Target, the phosphonate C-P lyase system protein PhnG from a Chloroflexota bacterium: MRDSVTGILSRSPSTTVCALAAQALSMVSDPSVVVLSGPKVAMVQLRIQESVADTVFNGGEVLVTETRLELNGVFGFGMVIGDQPEYATALAVLDALGRIDGPHRAYMTDAVADLARALTTKHQREFAASNSTKVAFDTF

Starting design, a 66-residue minibinder: SEYRAVNFEHEGVKYLLFYYYDEEEDKLRFYLLYAYKNGKGVAVSDYDEIDDPEFIEAAEKAIEEN

A model of the two together, with the target as the first chain:
């Protein structure tokens, strides 16, 4: 199952995503930002869809930070778990940039691919370390 | 409160500043600062601790004109 761009960004270190947004913005002439709302912390109800009965029910509540803005007249939305105003705003900037043509698009594509590989490598190391421990334990 | 953003240039560096007015503390607060020069961009990590008076003056002037 392929990870979405939003999924990759929201699971990457916040400082890395903020740096990515800053670098992408440097490739846009005279970026103009109008903040529409936020960053603001809100409670979001988790809705769980049961696969068998296709039933939706309340799975709990989570704190998120949301930012809505326009970058050069293009709407952007960012949402992240926790109280993270810089991160939510960087995500909103990147969301808007994904709808603006320019050299930043190729940069963002490559940067997100690098982040996706970093996430996969971390999981593989954790899996290999777990299996190595398990295998060694089993031989005794 | 009103969250806003403004561009300005200071000492050859272009900035995009995200700010709001904290009504309870009666002061301007920054919550994100991007800086870019020569095709490079960074997110300034210590934006809330800047005490350079020339920088603050440039930022406040840009805010007033916004």
């Amino acid at each position: 199952m392929r990870d979405s761009v939003t999924g990759i960004l929201s699971r990457s270190p916040s400082t890395t995503v903020c740096a990515l947004a800053a670098q992408a913005l440097s490739m846009v002439s005279d970026p103009s930002v109008v903040v529409l709302s936020g960053p603001k912390v809100a409670m979001v109800q988790l809705r769980i869809q049961e696969s068998v009965a296709d039933t939706v029910f309340n799975g709990g509540e989570v704190l998120v930070t949301e930012t809505r803005l326009e970058l050069n007249g293009v709407f952007g939305f960012g949402m992240v778990i926790g109280d993270q105003p810089e991160y939510a705003t960087a995500l909103a900037v990147l969301d808007a940039l994904g709808r603006i043509d320019g050299p930043h698009r190729a940069y963002m594509t490559d940067a997100v691919a690098d982040l996706a590989r970093a996430l996969t490598t971390k999981h593989q190391r954790e899996f290999a370390a777990s299996n190595s421990t398990k295998v060694a334990f089993d031989t005794f | 409160s009103e969250y806003r953003a403004v561009n300005f240039e200071h000492e050859g560096v272009k900035y995009l500043l995200f700010y709001y007015y904290d009504e309870e503390e009666d002061k301007l607060r920054f919550y994100l600062l991007y800086a870019y020069k020569n095709g490079k961009g960074v997110a300034v990590s210590d934006y809330d601790e800047i005490d350079d008076p020339e920088f603050i003056e440039a930022a406040e002037k840009a805010i007033e004109e916004n």

The site on the target comprises a helix running through Cys18, Ala22 and Ser26, a loop and strand carrying Pro31, Val33 and Val35, a loop at Gly38 and Pro39, and another helix bearing Glu86 and Thr89. The binder meets it with four strands and nearby loops. All structures and outcomes here are computed, not measured. Each trial alters the best design so far, called the incumbent, and is compared with it.

## Trial 1: Leu16Ile

Leu16, on the binder's second strand, rests against target Val33. After Leu16Ile, the binder is predicted to lose affinity relative to the incumbent, which stays. Ile16 keeps Val33 and also reaches target Leu25 and Pro31, so the contacts alone do not explain the loss. Branching nearer the backbone may fit this hydrophobic patch less well.

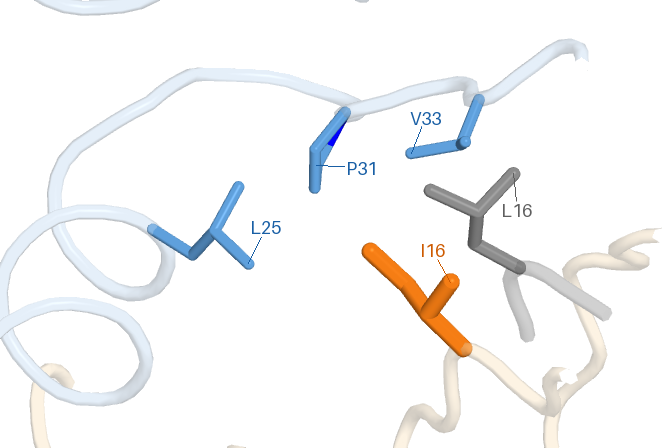
Leu16Ile beside target Leu25, Pro31 and Val33, with the old side chain gray, the new one orange and target residues blue. Throughout, dashed lines are the polar contacts of just the one model drawn; only those that persist from model to model count as bonds in the text.

## Trial 2: Ala43Ile

Ala43, on the binder's fourth strand, lies against target Cys18. Modelling suggests that Ala43Ile weakens binding greatly, and the replacement is dropped. No reliable complex emerges. Isoleucine's long, branched side chain is probably too bulky this close to the target helix.

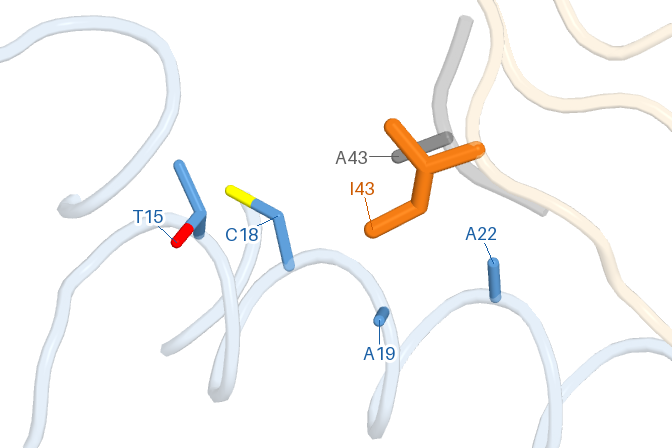
Ala43Ile laid onto the earlier pose, with target Thr15, Cys18, Ala19 and Ala22.

## Trial 3: Gly39Ile

Gly39, in a binder loop, makes backbone hydrogen bonds to target Gln23 and Ser26. Once Gly39Ile is made, the binder is expected to grip the target far more loosely than the incumbent does. The variant has no dependable placement. Glycine can adopt backbone angles that are costly for other residues, and this loop may need them.

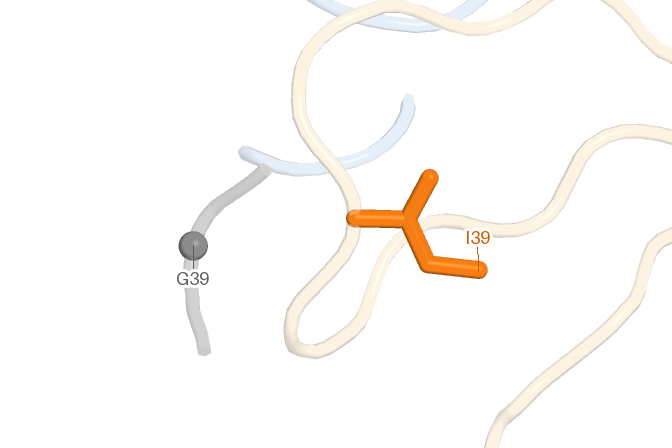
Gly39Ile laid onto the earlier pose, with no target residue near enough to draw.

## Trial 4: Ala43Pro

The methyl group of binder Ala43 touches target Cys18. After Ala43Pro, the binder shows a predicted gain in affinity and becomes the incumbent. Pro43 retains Cys18 and adds target Ala19. Its compact ring plausibly adds nonpolar surface without projecting as far as isoleucine, and may also steady the backbone.

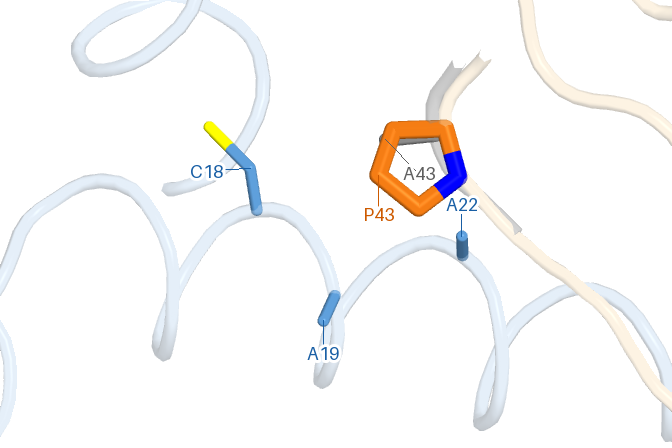
Ala43Pro with target Cys18, Ala19 and Ala22.

## Trial 5: Arg4Met

Arg4, on the binder's first strand, only grazes target Val35. Arg4Met is computed to weaken binding severely and is set aside. The resulting pose is uncertain, which so marginal a contact does not explain. Arginine may instead support the binder's own structure.

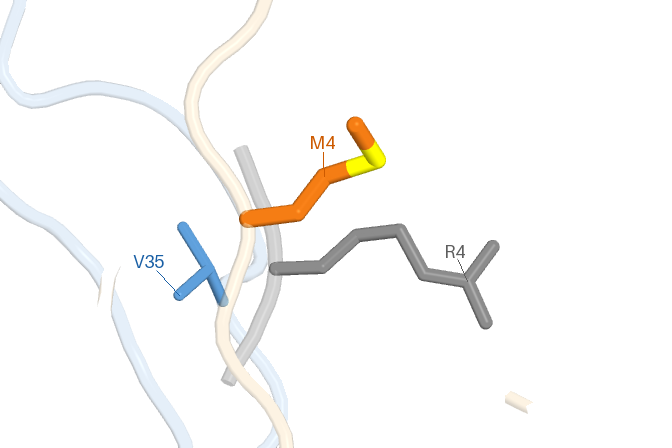
Arg4Met beside target Val35.

## Trial 6: Ala5Ser

Ala5, also on the binder's first strand, sits against target Val33. With Ala5Ser, the modelled grip is much looser than the incumbent's. Ser5 leaves Val33 and merely brushes target Val35. Binder Tyr31 picks up target Pro85, but binder Tyr3 loses target Gly38, binder Phe18 loses Val33, and binder Asn7 loses its hydrogen bond to the target's Pro31 backbone. A hydroxyl in this nonpolar spot appears to unsettle the surrounding interface.

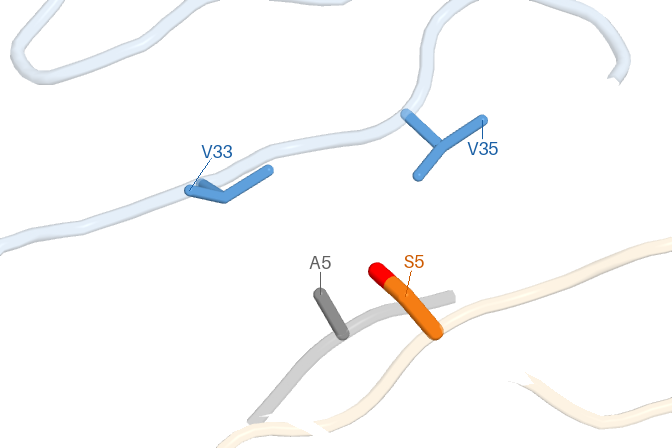
Ala5Ser with target Val33 and Val35.

## Trial 7: Ala5Arg

The incumbent still has Ala5 against target Val33. After Ala5Arg, the prediction is a large loss in affinity. No credible bound arrangement is found. Arginine would bring both bulk and charge against the target strand, and together with the serine result this suggests a position suited to a small, nonpolar residue.

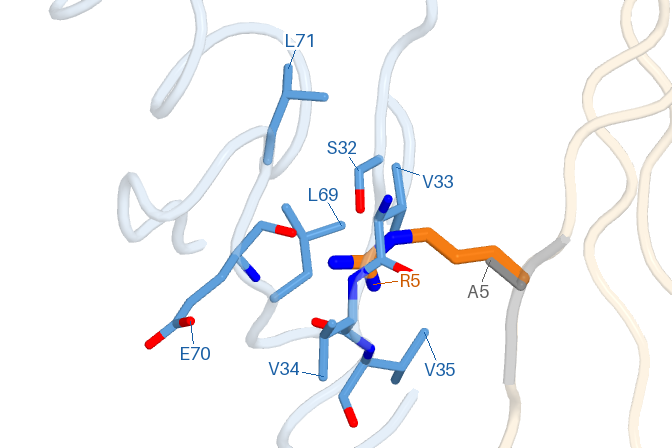
Ala5Arg laid onto the earlier pose, with nearby target residues including Val33, Val35, Leu69 and Leu71.

## Trial 8: Gly39Pro

In the incumbent, the backbone of binder Gly39 hydrogen-bonds to target Gln23. Gly39Pro is expected to weaken binding sharply, so glycine stays. The variant cannot be placed with confidence. Proline restricts backbone angles and has no amide hydrogen to donate, either of which could disrupt this loop.

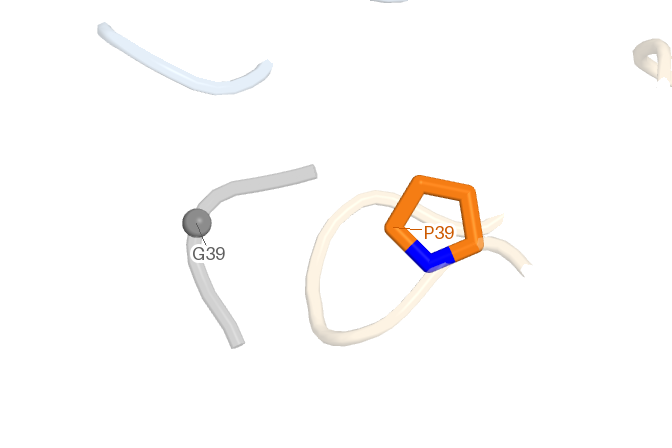
Gly39Pro laid onto the earlier pose, with no target residue in drawing range.

## Trial 9: Tyr47Asn

Tyr47, in a binder loop, both leans on target Glu86 and hydrogen-bonds to it. Once Tyr47Asn is made, the predicted hold is far weaker than the incumbent's. The complex is no longer well defined. Asparagine can donate a hydrogen bond, but probably lacks the reach and broad ring surface that tyrosine offers the glutamate.

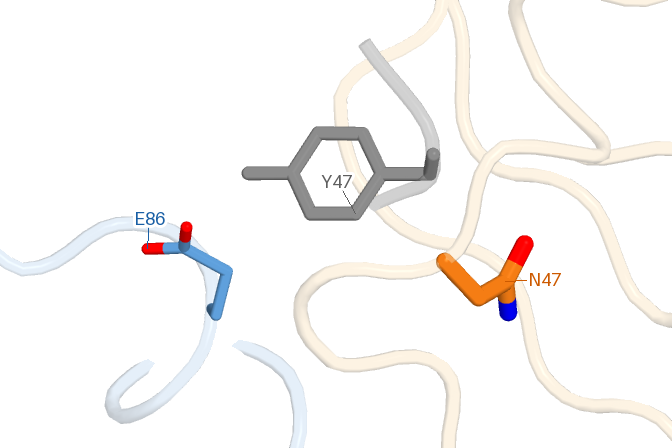
Tyr47Asn laid onto the earlier pose, with target Glu86.

## Trial 10: Tyr3His

Tyr3, in the loop at the binder's amino terminus, lies on target Gly38 and Pro39. After Tyr3His, computed affinity falls far below the incumbent's. The pose is unreliable. Aromatic rings stack well on proline and glycine, and histidine's smaller, more polar ring likely covers them less effectively.

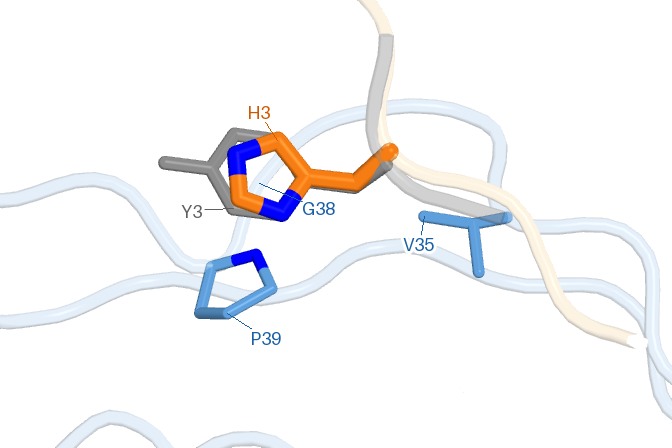
Tyr3His with target Val35, Gly38 and Pro39.

## Trial 11: Tyr36Phe

Tyr36, on the binder's third strand, contacts target Leu25 and Ser26 in the incumbent. Tyr36Phe is predicted to strengthen binding and is carried forward. Phe36 touches the same residues, so no new contact explains the gain. The ring probably does the useful work, while the hydroxyl may have cost water interactions without gaining a partner.

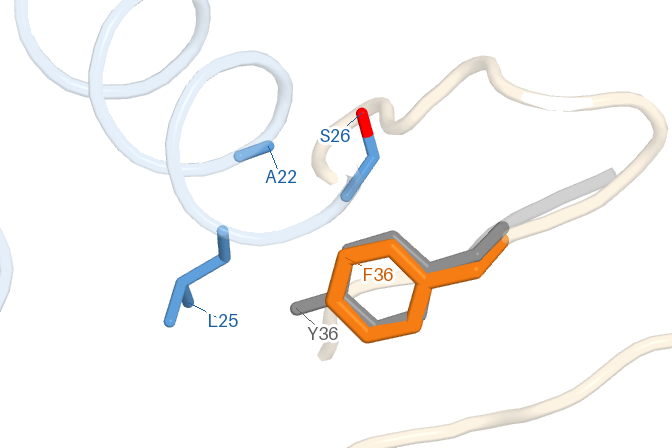
Tyr36Phe with target Ala22, Leu25 and Ser26.

## Trial 12: Phe36Leu

The binder's new Phe36 covers target Leu25 and Ser26. With Phe36Leu, the binder is expected to grip much more loosely, and phenylalanine is retained. Leu36 still meets both residues, and binder Lys14 regains a salt bridge to target Asp30 seen in the starting design. These contacts do not account for the loss, but a flat aromatic ring may cover the helix better than leucine can.

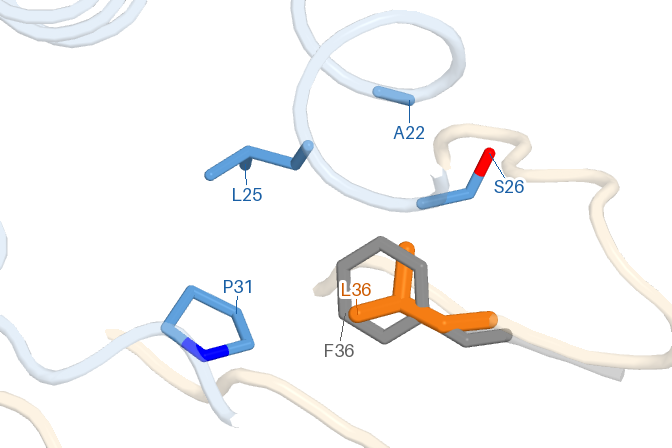
Phe36Leu with target Ala22, Leu25, Ser26 and Pro31.

## Trial 13: Glu54Asp

Glu54, in the binder's helix, has no persistent contact with the target. After Glu54Asp, predicted affinity is roughly on a par with the incumbent's, and the replacement is not kept. Asp54 likewise makes no lasting contact. Shortening a side chain outside the interface while preserving its charge presumably changes little.

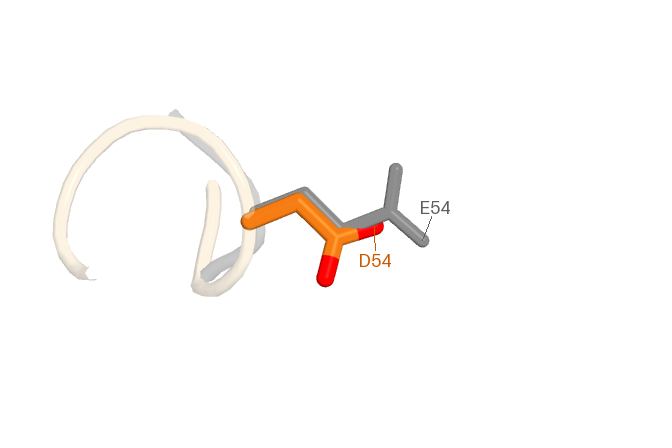
Glu54Asp, with no target residue close enough to appear.

## Trial 14: Gly41Ala

Gly41, on the binder's fourth strand, hydrogen-bonds through its backbone to target Gln23. The calculation indicates that Gly41Ala weakens binding markedly, so the incumbent stands. No trustworthy pose results. Even a methyl group may hold the strand too far from the target helix for that bond to form.

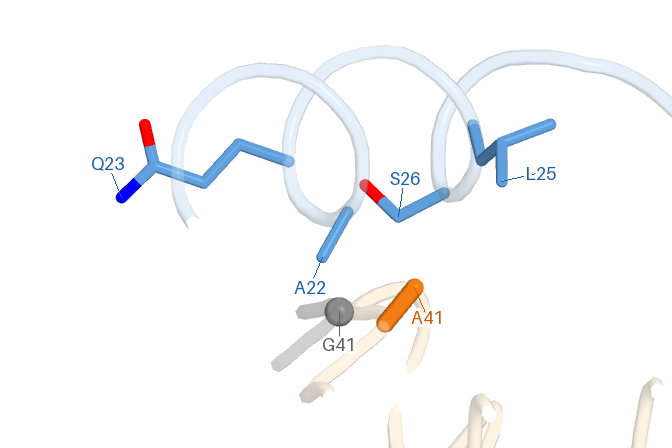
Gly41Ala with target Ala22, Gln23, Leu25 and Ser26.

## Trial 15: Gly39Ala

In the current incumbent, binder Gly39 makes only light contact with target Gln23 and Ser26. Once Gly39Ala is made, the modelled grip is far looser. The binder has no clear placement. Since alanine fares as poorly as isoleucine and proline, the loop's need for a glycine backbone is a likelier cause than crowding against the target.

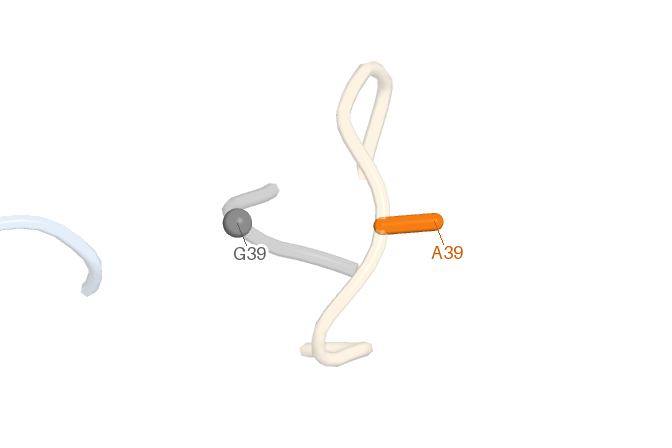
Gly39Ala laid onto the earlier pose, with no target residue near enough to show.

## Trial 16: Leu16Lys

Binder Leu16 remains in contact with target Val33. After Leu16Lys, a large loss in affinity is predicted, and leucine stays. The bound geometry is uncertain. Lysine likely pushes a charge into a hydrophobic patch, and the milder loss with isoleucine suggests that both nonpolar character and shape matter here.

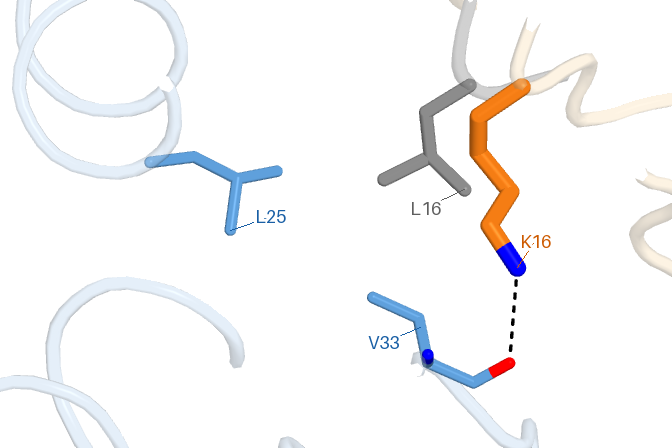
Leu16Lys with target Leu25 and Val33.

## Trial 17: Tyr34Phe

Tyr34, on the binder's third strand, sits on target Ala22 and Leu25. Tyr34Phe is computed to strengthen binding, and the variant becomes the incumbent. Phe34 keeps both partners, while binder Tyr31 gains target Thr89 and binder Phe18 loses target Val35. Removing the hydroxyl probably suits these nonpolar surroundings and lets neighboring rings settle differently.

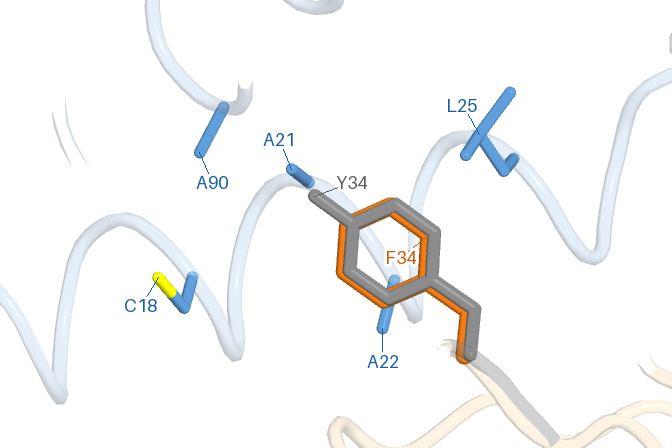
Tyr34Phe with target Cys18, Ala21, Ala22, Leu25 and Ala90.

## Final design and target preferences

The best design overall carries Ala43Pro + Tyr36Phe + Tyr34Phe. It is predicted to bind far better than the starting design, with a confidently modelled interface.

Final sequence: SEYRAVNFEHEGVKYLLFYYYDEEEDKLRFYLLFAFKNGKGVPVSDYDEIDDPEFIEAAEKAIEEN

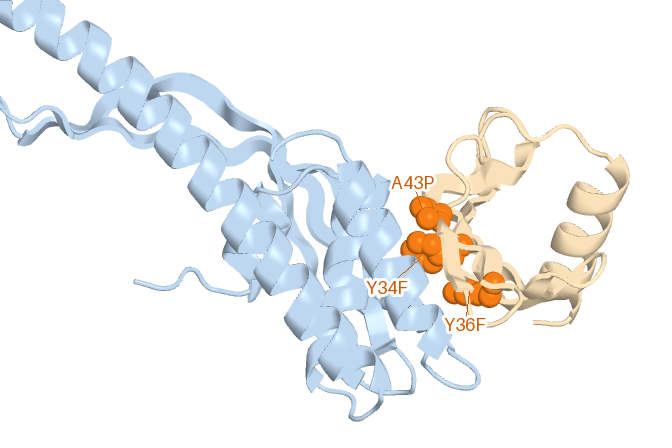
The final complex, with the target pale blue, the binder pale orange and the side chains that differ from the start as orange spheres.

Against the target helix from Cys18 to Ser26, the predictions favor close, nonpolar packing. Binder positions 34 and 36 do best with phenylalanine over target Ala22, Leu25 and Ser26, and position 43 with compact proline against target Cys18 and Ala19. They also favor keeping binder Gly39 and Gly41, whose backbones hydrogen-bond to target Ser26 and Gln23, respectively, in the final model.

Around target Val33, the preferred binder residues are a small, nonpolar Ala5 and a hydrophobic Leu16. Tyrosine is favored at binder position 3, over target Gly38 and Pro39, and at position 47, where it hydrogen-bonds to target Glu86. Binder Asn7, Phe18, Tyr31 and Leu32 complete the interface, Asn7 by bonding to the target's Pro31 backbone and the others by packing around target Thr89, though none was varied.

The predictions argue against adding side chains at binder glycines 39 and 41, branched bulk at 43, polarity or charge at 5, isoleucine or charge at 16, and trading the six-membered rings at 3, 36 and 47 for smaller groups. They also favor leaving binder Arg4 in place, despite its slight contact with the target.